# Reading a nanobody interface on feruloyl esterase, swap by swap

The surface in question is a patch of feruloyl esterase built from three pieces: helices that offer a phenylalanine, small residues and an arginine, strands that carry another arginine, and a loop with two neighboring prolines. So it is part greasy, part positively charged. The binder is a nanobody, and its CDR2 and CDR3 do most of the covering. Everything here is computed, not measured: the complexes are modelled, and each binding change reflects how a structure prediction model scores that variant's interface.

Target, feruloyl esterase (possibly one domain of it): MSDADLPECGVARFLLLFDGPWATLIVRELLHGPRRFGELRASLPGISAHTLTSRLRMFESRGIVTRRAYPEVPPRVVYELTDLGKGLRPVLDAMNEWGASAPASAFASPHPGASPGR

Starting nanobody: QVQLVETGGGLVQAGGSLRLSCAASGRTISTYTMAWFRQAPGTEREFVALIDDDGITFYADSVKGRFVISRDNDKNMAYLQMNSLKSEDTAIYYCGANDYPLDFGDVNADDIEYWGQGTQVTVSS

Computed backbone of the complex, before any changes:
Amino acid sequence: MSDADLPECGVARFLLLFDGPWATLIVRELLHGPRRFGELRASLPGISAHTLTSRLRMFESRGIVTRRAYPEVPPRVVYELTDLGKGLRPVLDAMNEWGASAPASAFASPHPGASPGR
Amino acid sequence: QVQLVETGGGLVQAGGSLRLSCAASGRTISTYTMAWFRQAPGTEREFVALIDDDGITFYADSVKGRFVISRDNDKNMAYLQMNSLKSEDTAIYYCGANDYPLDFGDVNADDIEYWGQGTQVTVSS
């Protein structure tokens, strides 16, 4: 996606960083605190290891997430939000509130084979 | 796709040393986690050593202090230096690789994406 494809606004800038269904969900998990890679995979059923890795590397390169290694035995490597990343909390809270309160019909499949009697 | 080929196995006397090499082809391994596992007859593959893409290492208790895992990304190679070998170290040694992180304290054979064919190490008493 190029800048020429999006209107010039803050939402468009947000969309340049958050593409697909997993990016915001990863941030949601990290808002609960630092997580190991396996913990993130477990909390996001259906995400592939490669997708999670790609998103974490992108977030790290953009300063949204940092990767920390603690010299324990075994070493503990965690991902956590930076201050920039933590700034997304109000956004994720609003998304969650809207999604939780939206009527179930908004999420119903418009499948033609499912003809309700009404 | 990554292909892994182990070399350097053989027969060695107890107390001796051996260096295993793992040559990778198909993809560069600079972003990969590399691992060594081993399997003695009648057992499951057991974890030996792991090195992530940042160079952080972790070892099984049974080899800690005797084995050293390393990597050379320019040559697309991983290595296992085995010192002070014991008869209990006799096994087929397998190189493994993942293009994603592994949790160091929770590594098992089922987590490994790519395997080499294995190389036999035999330690005589």

Numbering simply runs along each chain as shown. In the starting model, the binder's Asp52 and Asp54 form salt bridges with the target's Arg67, and binder Asp99 does the same with target Arg57. Binder Ile56, Phe58 and Phe104 sit against target Pro75, with Phe58 also reaching Pro74. Binder Tyr100 and Pro101 rest on target Phe37, and binder Asp103 lies along target Arg36 while its side chain hydrogen-bonds to the backbone of target Gly38. The binder's Thr31 adds a hydrogen bond from its own backbone to target Arg57, and binder Glu113 hydrogen-bonds to target His50.

Each mutant below is compared with the parent sequence, meaning the best design up to that point.

## 1. D52Y/F58K/Y100W

This mutant makes two swaps in CDR2, D52Y and F58K, and one in CDR3, Y100W. All told, the D52Y/F58K/Y100W variant is predicted to bind the target much more weakly, so the parent sequence stays as it is.

In the parent, binder Asp52 pairs with target Arg67, Phe58 covers target Pro74 and Pro75, and Tyr100 packs against target Phe37 and Ala49. The model finds no reliable placement for the mutant, so its new contacts can't be read. A likely factor is charge: Tyr52 can't form the salt bridge that Asp52 makes with the arginine. The three swaps come together, though, so the blame can't be divided.

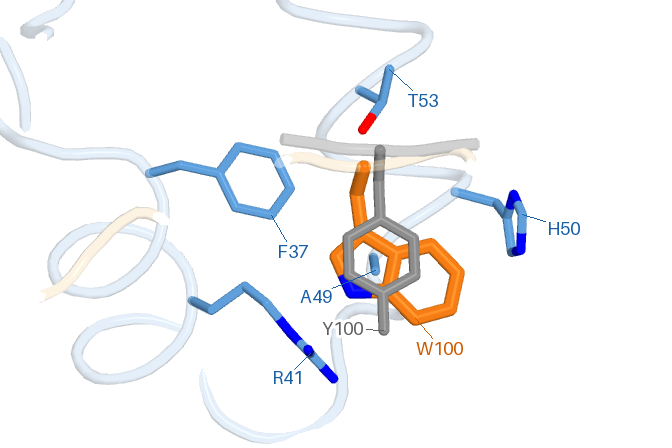
Y100W laid onto the earlier design's pose, with the old side chain gray, the new one orange and target residues Phe37, Ala49, His50 and Thr53 among those in blue. The close-ups each come from a single predicted structure, whose polar contacts are dashed; the description keeps to bonds found in a majority of the models.

## 2. Y100I/D103Q/F104Q

All three swaps here are in CDR3: Y100I, D103Q and F104Q. In simulations of the complex with the target, the Y100I/D103Q/F104Q variant binds far less favorably than the running best, and the parent sequence is kept.

Before the change, binder Tyr100 sits on target Phe37 and Ala49, Asp103 contacts target Arg36 and the backbone of Gly38, and Phe104 covers target Pro75. Afterwards the modelled pose is too uncertain to show what replaces them. One plausible reason is that Gln104 has no aromatic ring to set against the proline. Gln103 also gives up the negative charge near Arg36, and nothing separates the two effects.

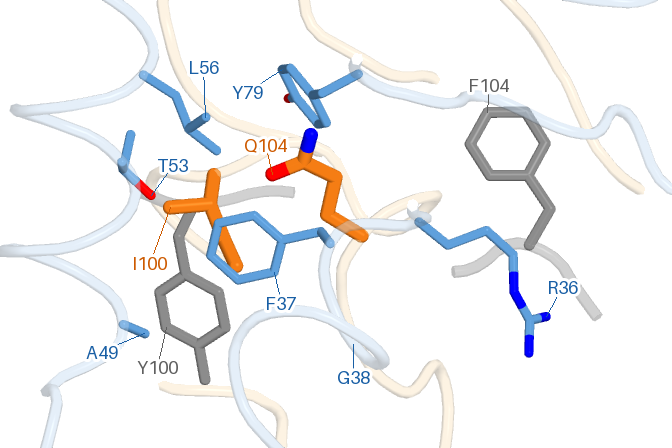
Y100I and F104Q laid onto the earlier design's pose, near target residues Phe37, Ala49, Thr53 and Tyr79.

## 3. F58K/D103K/F104Y

This one combines F58K in CDR2 with D103K and F104Y in CDR3. Note: F58K/D103K/F104Y is expected to weaken the complex with the target severely. The parent sequence doesn't change.

Binder Phe58 and Phe104 both lie against the target's proline loop in the parent, and binder Asp103 sits beside target Arg36. No trustworthy arrangement comes out for the mutant. Charge offers a reasonable inference: Lys103 puts a positive side chain where a negative one faced an arginine. F104Y keeps an aromatic ring, but its own effect is hidden by the other two swaps.

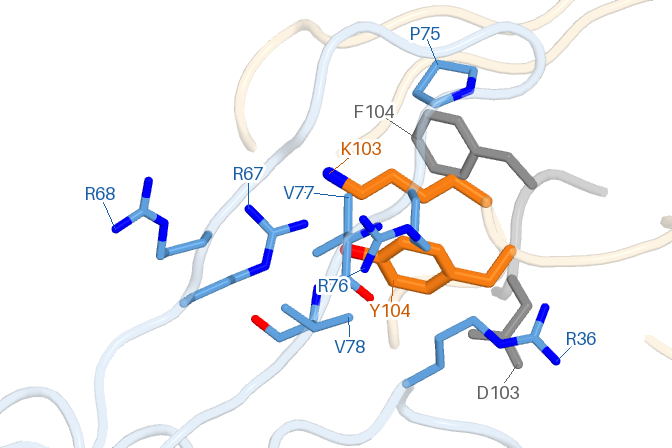
D103K and F104Y laid onto the earlier design's pose, with target residues Arg36, Arg67, Pro75 and Val77 among those drawn.

## 4. T57I/F58Y

Looked at T57I and F58Y today, two adjacent swaps in CDR2. Predicted call: the pair enhances binding, by a plain margin. Both are carried forward into the parent sequence.

The contacts barely move. Binder Tyr58 covers target Pro74 and Pro75 just as Phe58 did, and residue 57 only grazes target Pro75 before and after. Ile57 is greasier than Thr57, which may suit a spot next to a proline, but the contact list doesn't really account for the gain, and the two swaps aren't tested apart.

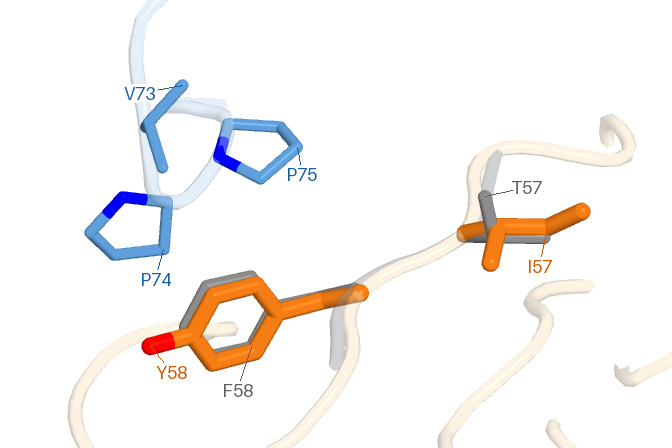
T57I and F58Y beside target residues Val73, Pro74 and Pro75.

## 5. Y58F/F104S/G105S

Here Y58F reverses one CDR2 swap, while F104S and G105S alter neighboring CDR3 positions. Under Y58F/F104S/G105S, predicted binding to the target is much worse, and the parent sequence stands.

In this parent, binder Phe104 packs on target Pro75 and Val77, Tyr58 covers both prolines, and Gly105 has only a marginal contact with target Pro74. The mutant's pose isn't dependable enough to compare. Size and polarity suggest a reason: Ser104 is small and polar where a large aromatic side chain met a greasy surface. Y58F keeps its ring, so it looks a less obvious culprit, though it isn't cleared.

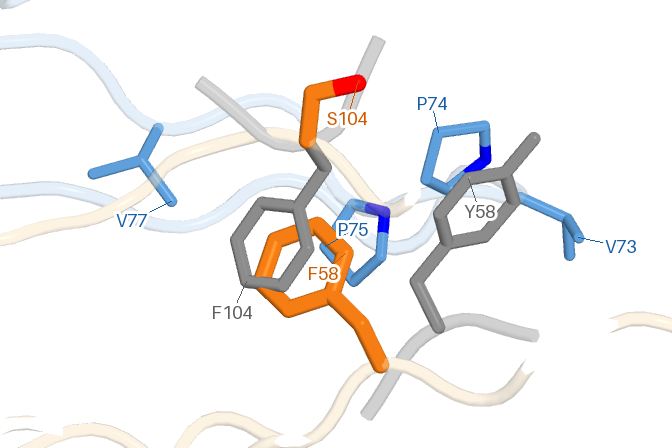
Y58F and F104S near target residues Val73, Pro74, Pro75 and Val77.

## 6. Y100N/D111S

Both swaps, Y100N and D111S, are in CDR3. All told, the Y100N/D111S variant is predicted to bind the target far more weakly, so neither swap is kept.

Binder Tyr100 packs on target Phe37, Ala49 and Thr53 in the parent, while binder Asp111 has no lasting contact with the target. The model can't settle the mutant's interface. In this parent, the smaller, ringless Asn100 plausibly gives up useful packing. The contacts say nothing about why D111S would help or hurt.

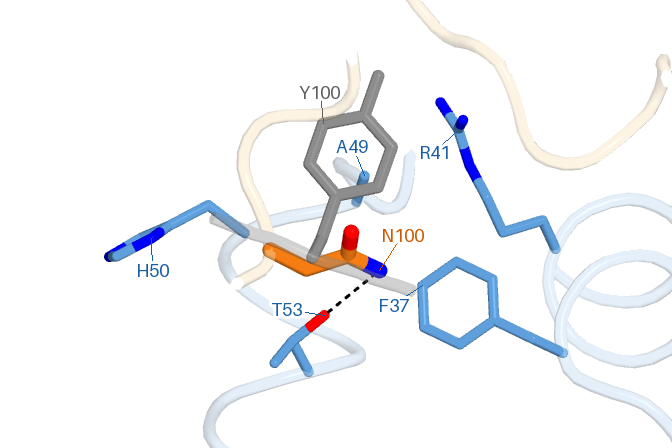
Y100N near target residues Phe37, Ala49, His50 and Thr53.

## 7. D99L/D103R

This mutant changes two CDR3 acids, through D99L and D103R. In simulations of the complex with the target, the D99L/D103R variant binds much less favorably than the running best. The parent sequence is retained.

Binder Asp99 holds a salt bridge with target Arg57, and binder Asp103 sits against target Arg36 while bonding to the backbone of target Gly38. With the swaps, no clear binding pose emerges. The inference is electrostatic: Leu99 can't pair with an arginine, and Arg103 brings a like charge toward one. Which swap costs more is unknown.

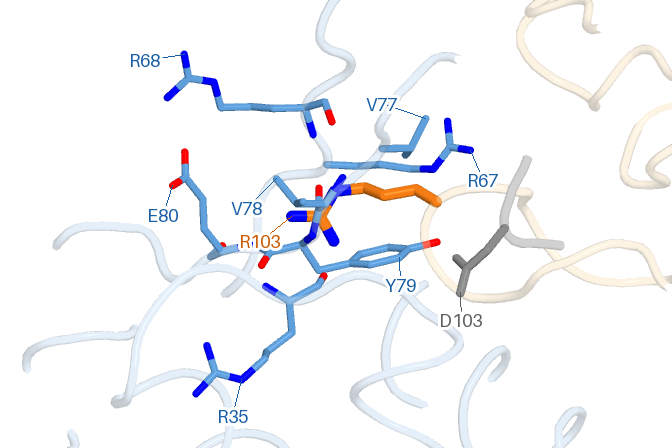
D103R laid onto the earlier design's pose, with target residues Arg67, Val77, Tyr79 and Glu80 among those drawn.

## 8. Y58F/Y100N/G105I

The swaps are Y58F in CDR2 plus Y100N and G105I in CDR3. Note: Y58F/Y100N/G105I is expected to weaken the complex with the target by a large margin, and the parent sequence carries on unchanged.

Binder Tyr58 covers the target's two prolines, Tyr100 packs on target Phe37, Ala49 and Thr53, and Gly105 only brushes target Pro74. What follows the swaps is unclear, because the modelled pose is unreliable. Losing the ring at position 100 is again a plausible cost in this parent, but Ile105 is also far bulkier than glycine, and the mutant doesn't tell them apart.

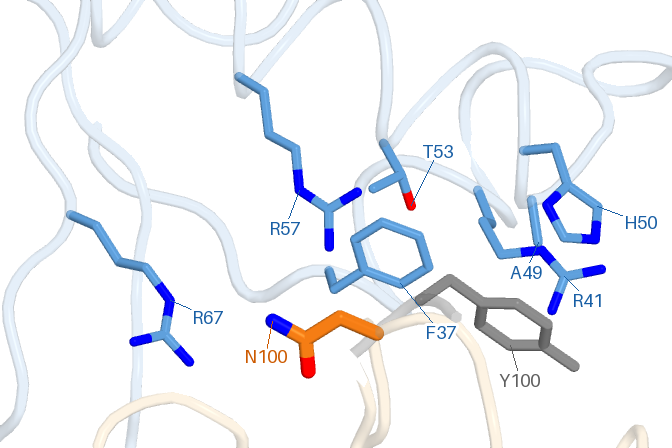
Y100N laid onto the earlier design's pose, with target residues Phe37, Ala49, His50 and Thr53 among those drawn.

## 9. D54G/D103E/G105D

This set pairs D54G in CDR2 with D103E and G105D in CDR3. Looked at it today. Predicted call: it reduces binding, plainly though not drastically. The parent sequence stays.

This time the pose can be read. Gly54 loses the salt bridge that binder Asp54 made with target Arg67. Glu103 keeps the hydrogen bond to the backbone of target Gly38 and gains a salt bridge with target Arg36, which Asp105 also joins. Binder Phe104 picks up target Pro74, while binder Pro101 lets go of target Thr53. Perhaps the added charge pairs at Arg36 don't repay the one lost at Arg67, but that is an inference from a mixed set.

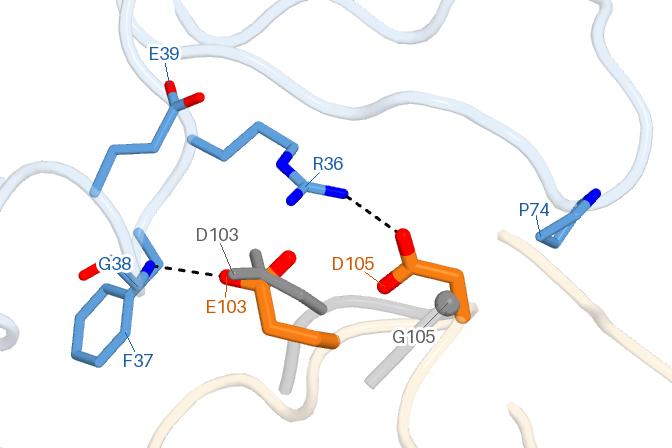
D103E and G105D around target residues Arg36, Phe37, Gly38 and Pro74.

## 10. D53W/Y58F/G105I

D53W and Y58F are in CDR2, and G105I is in CDR3. Under D53W/Y58F/G105I, predicted binding to the target is better, by a plain margin. All three swaps enter the parent sequence.

Binder Asp53 had only a faint contact with target Arg57; Trp53 now packs on target Arg67. Ile105 packs on target Arg36 and Pro74, where Gly105 had almost nothing to offer. Phe58 covers the same two prolines as Tyr58. Elsewhere, binder Tyr100 adds target His50, and the side chain of binder Asp103 gains a hydrogen bond to the backbone of target Phe37. The larger side chains at 53 and 105 probably help by covering more surface, though neither is tested alone.

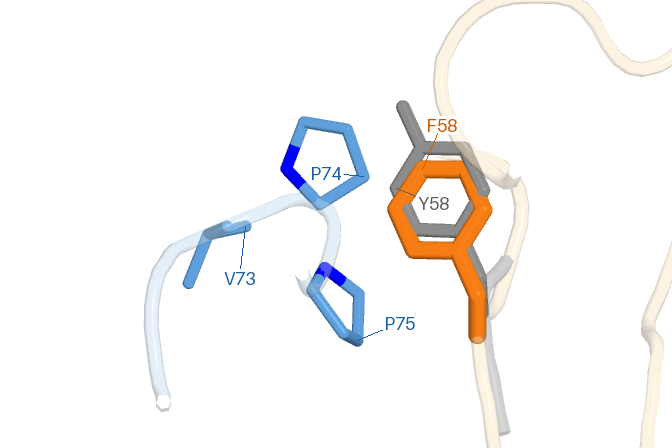
Y58F beside target residues Val73, Pro74 and Pro75.

## 11. T33I/Y100N/D111S

This mutant joins T33I in CDR1 to Y100N and D111S in CDR3. All told, the T33I/Y100N/D111S variant is predicted to bind the target more strongly, again by a plain margin, and becomes the parent sequence.

Binder Tyr100 packed on target Phe37, Ala49, His50 and Thr53. Asn100 keeps only Ala49 and adds a hydrogen bond to Thr53, a polar match that may offset some lost packing. Binder Asp99 gains a backbone hydrogen bond to target Arg57, and binder Phe104 gains target Pro74, while binder Ile105 loses target Arg36. Residues 33 and 111 touch nothing steadily. Y100N/D111S fares badly in mutant 6, so the result depends on T33I, the changed parent, or both.

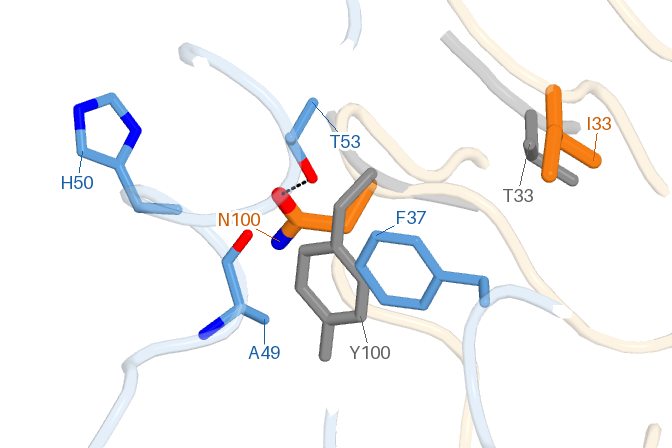
T33I and Y100N with target residues Phe37, Ala49, His50 and Thr53.

## 12. T31Q/D52W

The swaps are T31Q in CDR1 and D52W in CDR2. In simulations of the complex with the target, the T31Q/D52W variant binds far less favorably than the running best, so the parent sequence remains.

Binder Thr31 reaches target Arg57 through its backbone, a bond that a side-chain swap doesn't directly delete. Binder Asp52 is different, since its side chain forms the salt bridge with target Arg67. The mutant gives no firm pose, but the likelier loss is that charge pair, which Trp52 can't make.

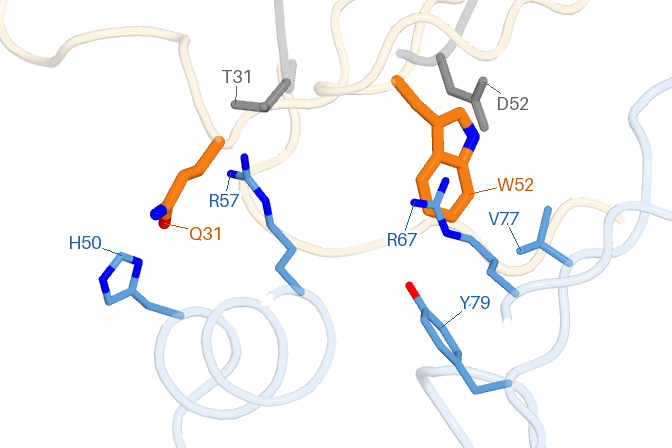
T31Q and D52W near target residues His50, Arg57, Arg67 and Tyr79.

## 13. I56V/D106K

I56V falls in CDR2 and D106K in CDR3. Note: I56V/D106K is expected to weaken the complex with the target greatly. The parent sequence is unchanged.

Binder Ile56 packs on target Ala69 and Pro75, and binder Asp106 lies at the fringe of target Arg36. The interface can't be resolved after the swaps. Lys106 puts a positive charge near an arginine, which is a plausible penalty. Val56 is only slightly smaller than Ile56, so the size of the drop isn't easily explained by that swap.

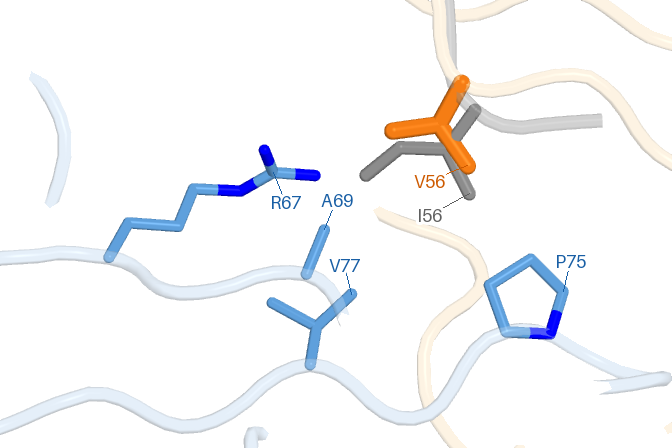
I56V near target residues Arg67, Ala69, Pro75 and Val77.

## 14. I57V/D99L/F104L

This mutant has I57V in CDR2, then D99L and F104L in CDR3. Looked at it today. Predicted call: it reduces binding sharply, and the parent sequence holds.

Binder Asp99 now contacts target Arg57 twice, by a salt bridge and a backbone hydrogen bond. Binder Phe104 covers target Pro74, Pro75 and Val77, and Ile57 merely skims Pro75. No settled pose is available for the mutant. Leu99 removes the charge facing Arg57, the most straightforward explanation, while Leu104 stays greasy but loses the ring. Their shares can't be split.

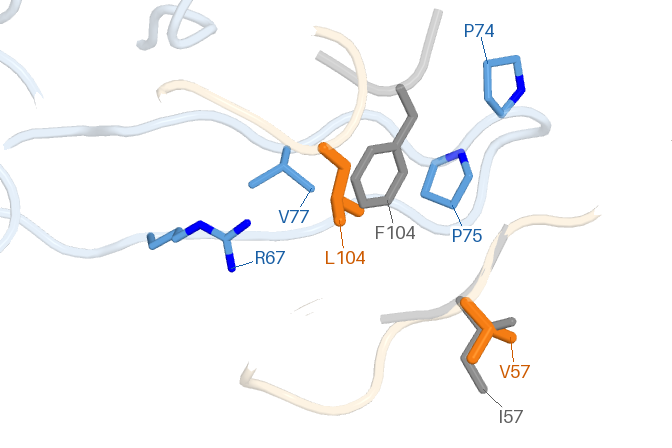
I57V and F104L laid onto the earlier design's pose, near target residues Arg67, Pro74, Pro75 and Val77.

## 15. I56L/N100F/P101L

I56L is in CDR2; N100F and P101L are neighbors in CDR3. Under I56L/N100F/P101L, predicted binding to the target is much worse, and the parent sequence is kept.

The contacts are readable here, and they look better than the outcome. Leu56 keeps target Ala69 but loses Pro75. Phe100 packs on target Ala49 and His50 but drops the hydrogen bond to Thr53. Leu101 keeps target Phe37 and Thr53, adds the target's Leu56 and Tyr79, and gains a backbone hydrogen bond to Thr53. Losing the polar match at position 100 may hurt, but these contacts don't explain so large a drop.

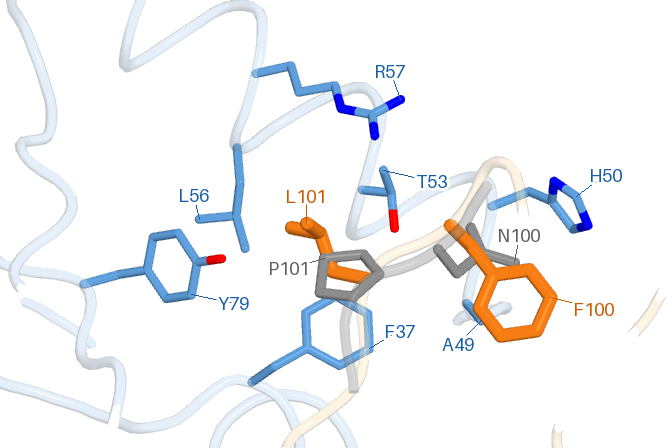
N100F and P101L with target residues Phe37, Ala49, Thr53 and Tyr79 among those drawn.

## 16. D52E/D54V/F58Y

All three swaps are in CDR2: D52E, D54V and F58Y. All told, the D52E/D54V/F58Y variant is predicted to bind the target much more weakly. The parent sequence stays.

Binder Asp52 and Asp54 both pair with target Arg67, and binder Phe58 covers target Pro74 and Pro75. The mutant's placement is too doubtful to interpret. Val54 certainly can't make a salt bridge, so a lost charge pair is the simplest inference. Glu52 keeps the charge on a longer side chain, and Tyr58 keeps the ring, so neither can be judged from this set.

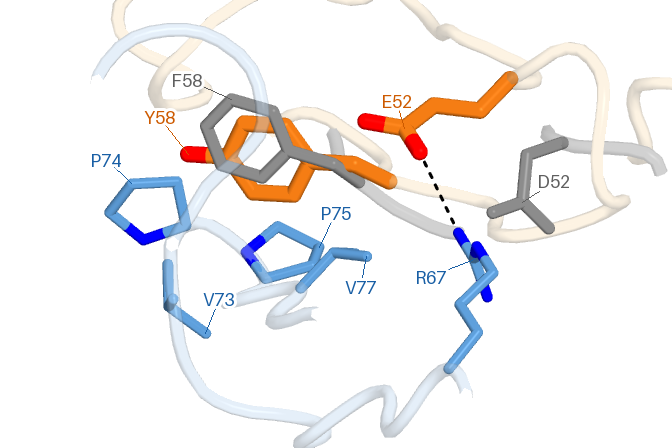
D52E and F58Y near target residues Arg67, Pro74, Pro75 and Val77.

## 17. D54S/I56V

Two more CDR2 swaps, D54S and I56V, make up this mutant. In simulations of the complex with the target, the D54S/I56V variant binds far less favorably than the running best, leaving the parent sequence in place.

Binder Asp54 pairs with target Arg67, and binder Ile56 packs on target Ala69 and Pro75. Once more the modelled complex gives no pose worth reading. Ser54 is polar but uncharged, so it can't replace the salt bridge, a reasonable though unisolated cause.

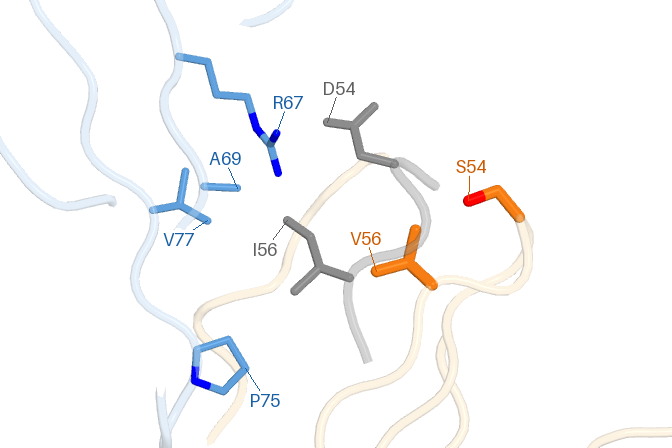
D54S and I56V near target residues Arg67, Ala69, Pro75 and Val77.

## What this target wants from a binder

The best design overall is the parent sequence that emerges from mutant 11. It carries T33I, D53W, T57I, Y100N, G105I and D111S relative to the start, and its predicted binding is far stronger, with moderate confidence in the modelled interface.

Final nanobody: QVQLVETGGGLVQAGGSLRLSCAASGRTISTYIMAWFRQAPGTEREFVALIDWDGIIFYADSVKGRFVISRDNDKNMAYLQMNSLKSEDTAIYYCGANDNPLDFIDVNADSIEYWGQGTQVTVSS

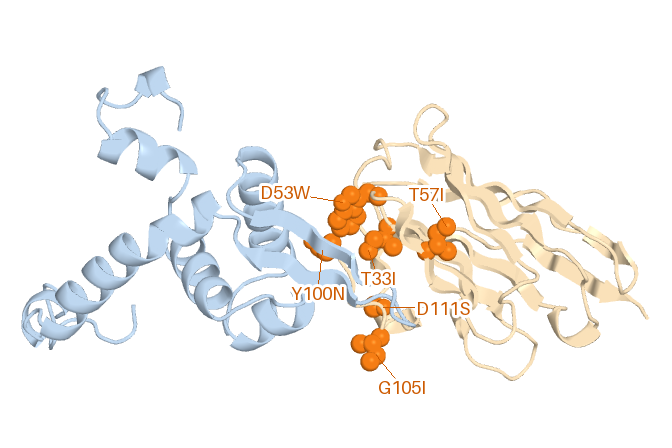
The whole final complex, with the target pale blue, the binder pale orange and the side chains that differ from the start shown as orange spheres.

The predictions favor acids facing the target's arginines. Keep Asp at binder positions 52 and 54 for Arg67, at 99 for Arg57, and at 103 for Arg36 and the nearby backbone. Every mutant that changes one of these does worse, although always alongside other swaps. Avoid positive charge at 103; even Glu there comes with a weaker prediction.

Against the proline loop, they favor an aromatic residue at 58, where Phe and Tyr both appear in improved designs and Lys only in poor ones. Phe is the safest choice at 104, since Gln, Tyr, Ser and Leu all arrive in weaker mutants. Ile at 56 is also worth keeping, as the Val and Leu mutants fall short, though never as single swaps.

Larger side chains at 53 and 105 look useful: Trp53 packs on Arg67 and Ile105 on Pro74. Ile105 also appears in a poor mutant, so it isn't a guarantee. Position 100 depends most on context, with Asn favored only in the later background, where it can hydrogen-bond to Thr53. The help from T33I, T57I and D111S remains unexplained by contacts. Testing these swaps one at a time would be the best way to learn which ones matter.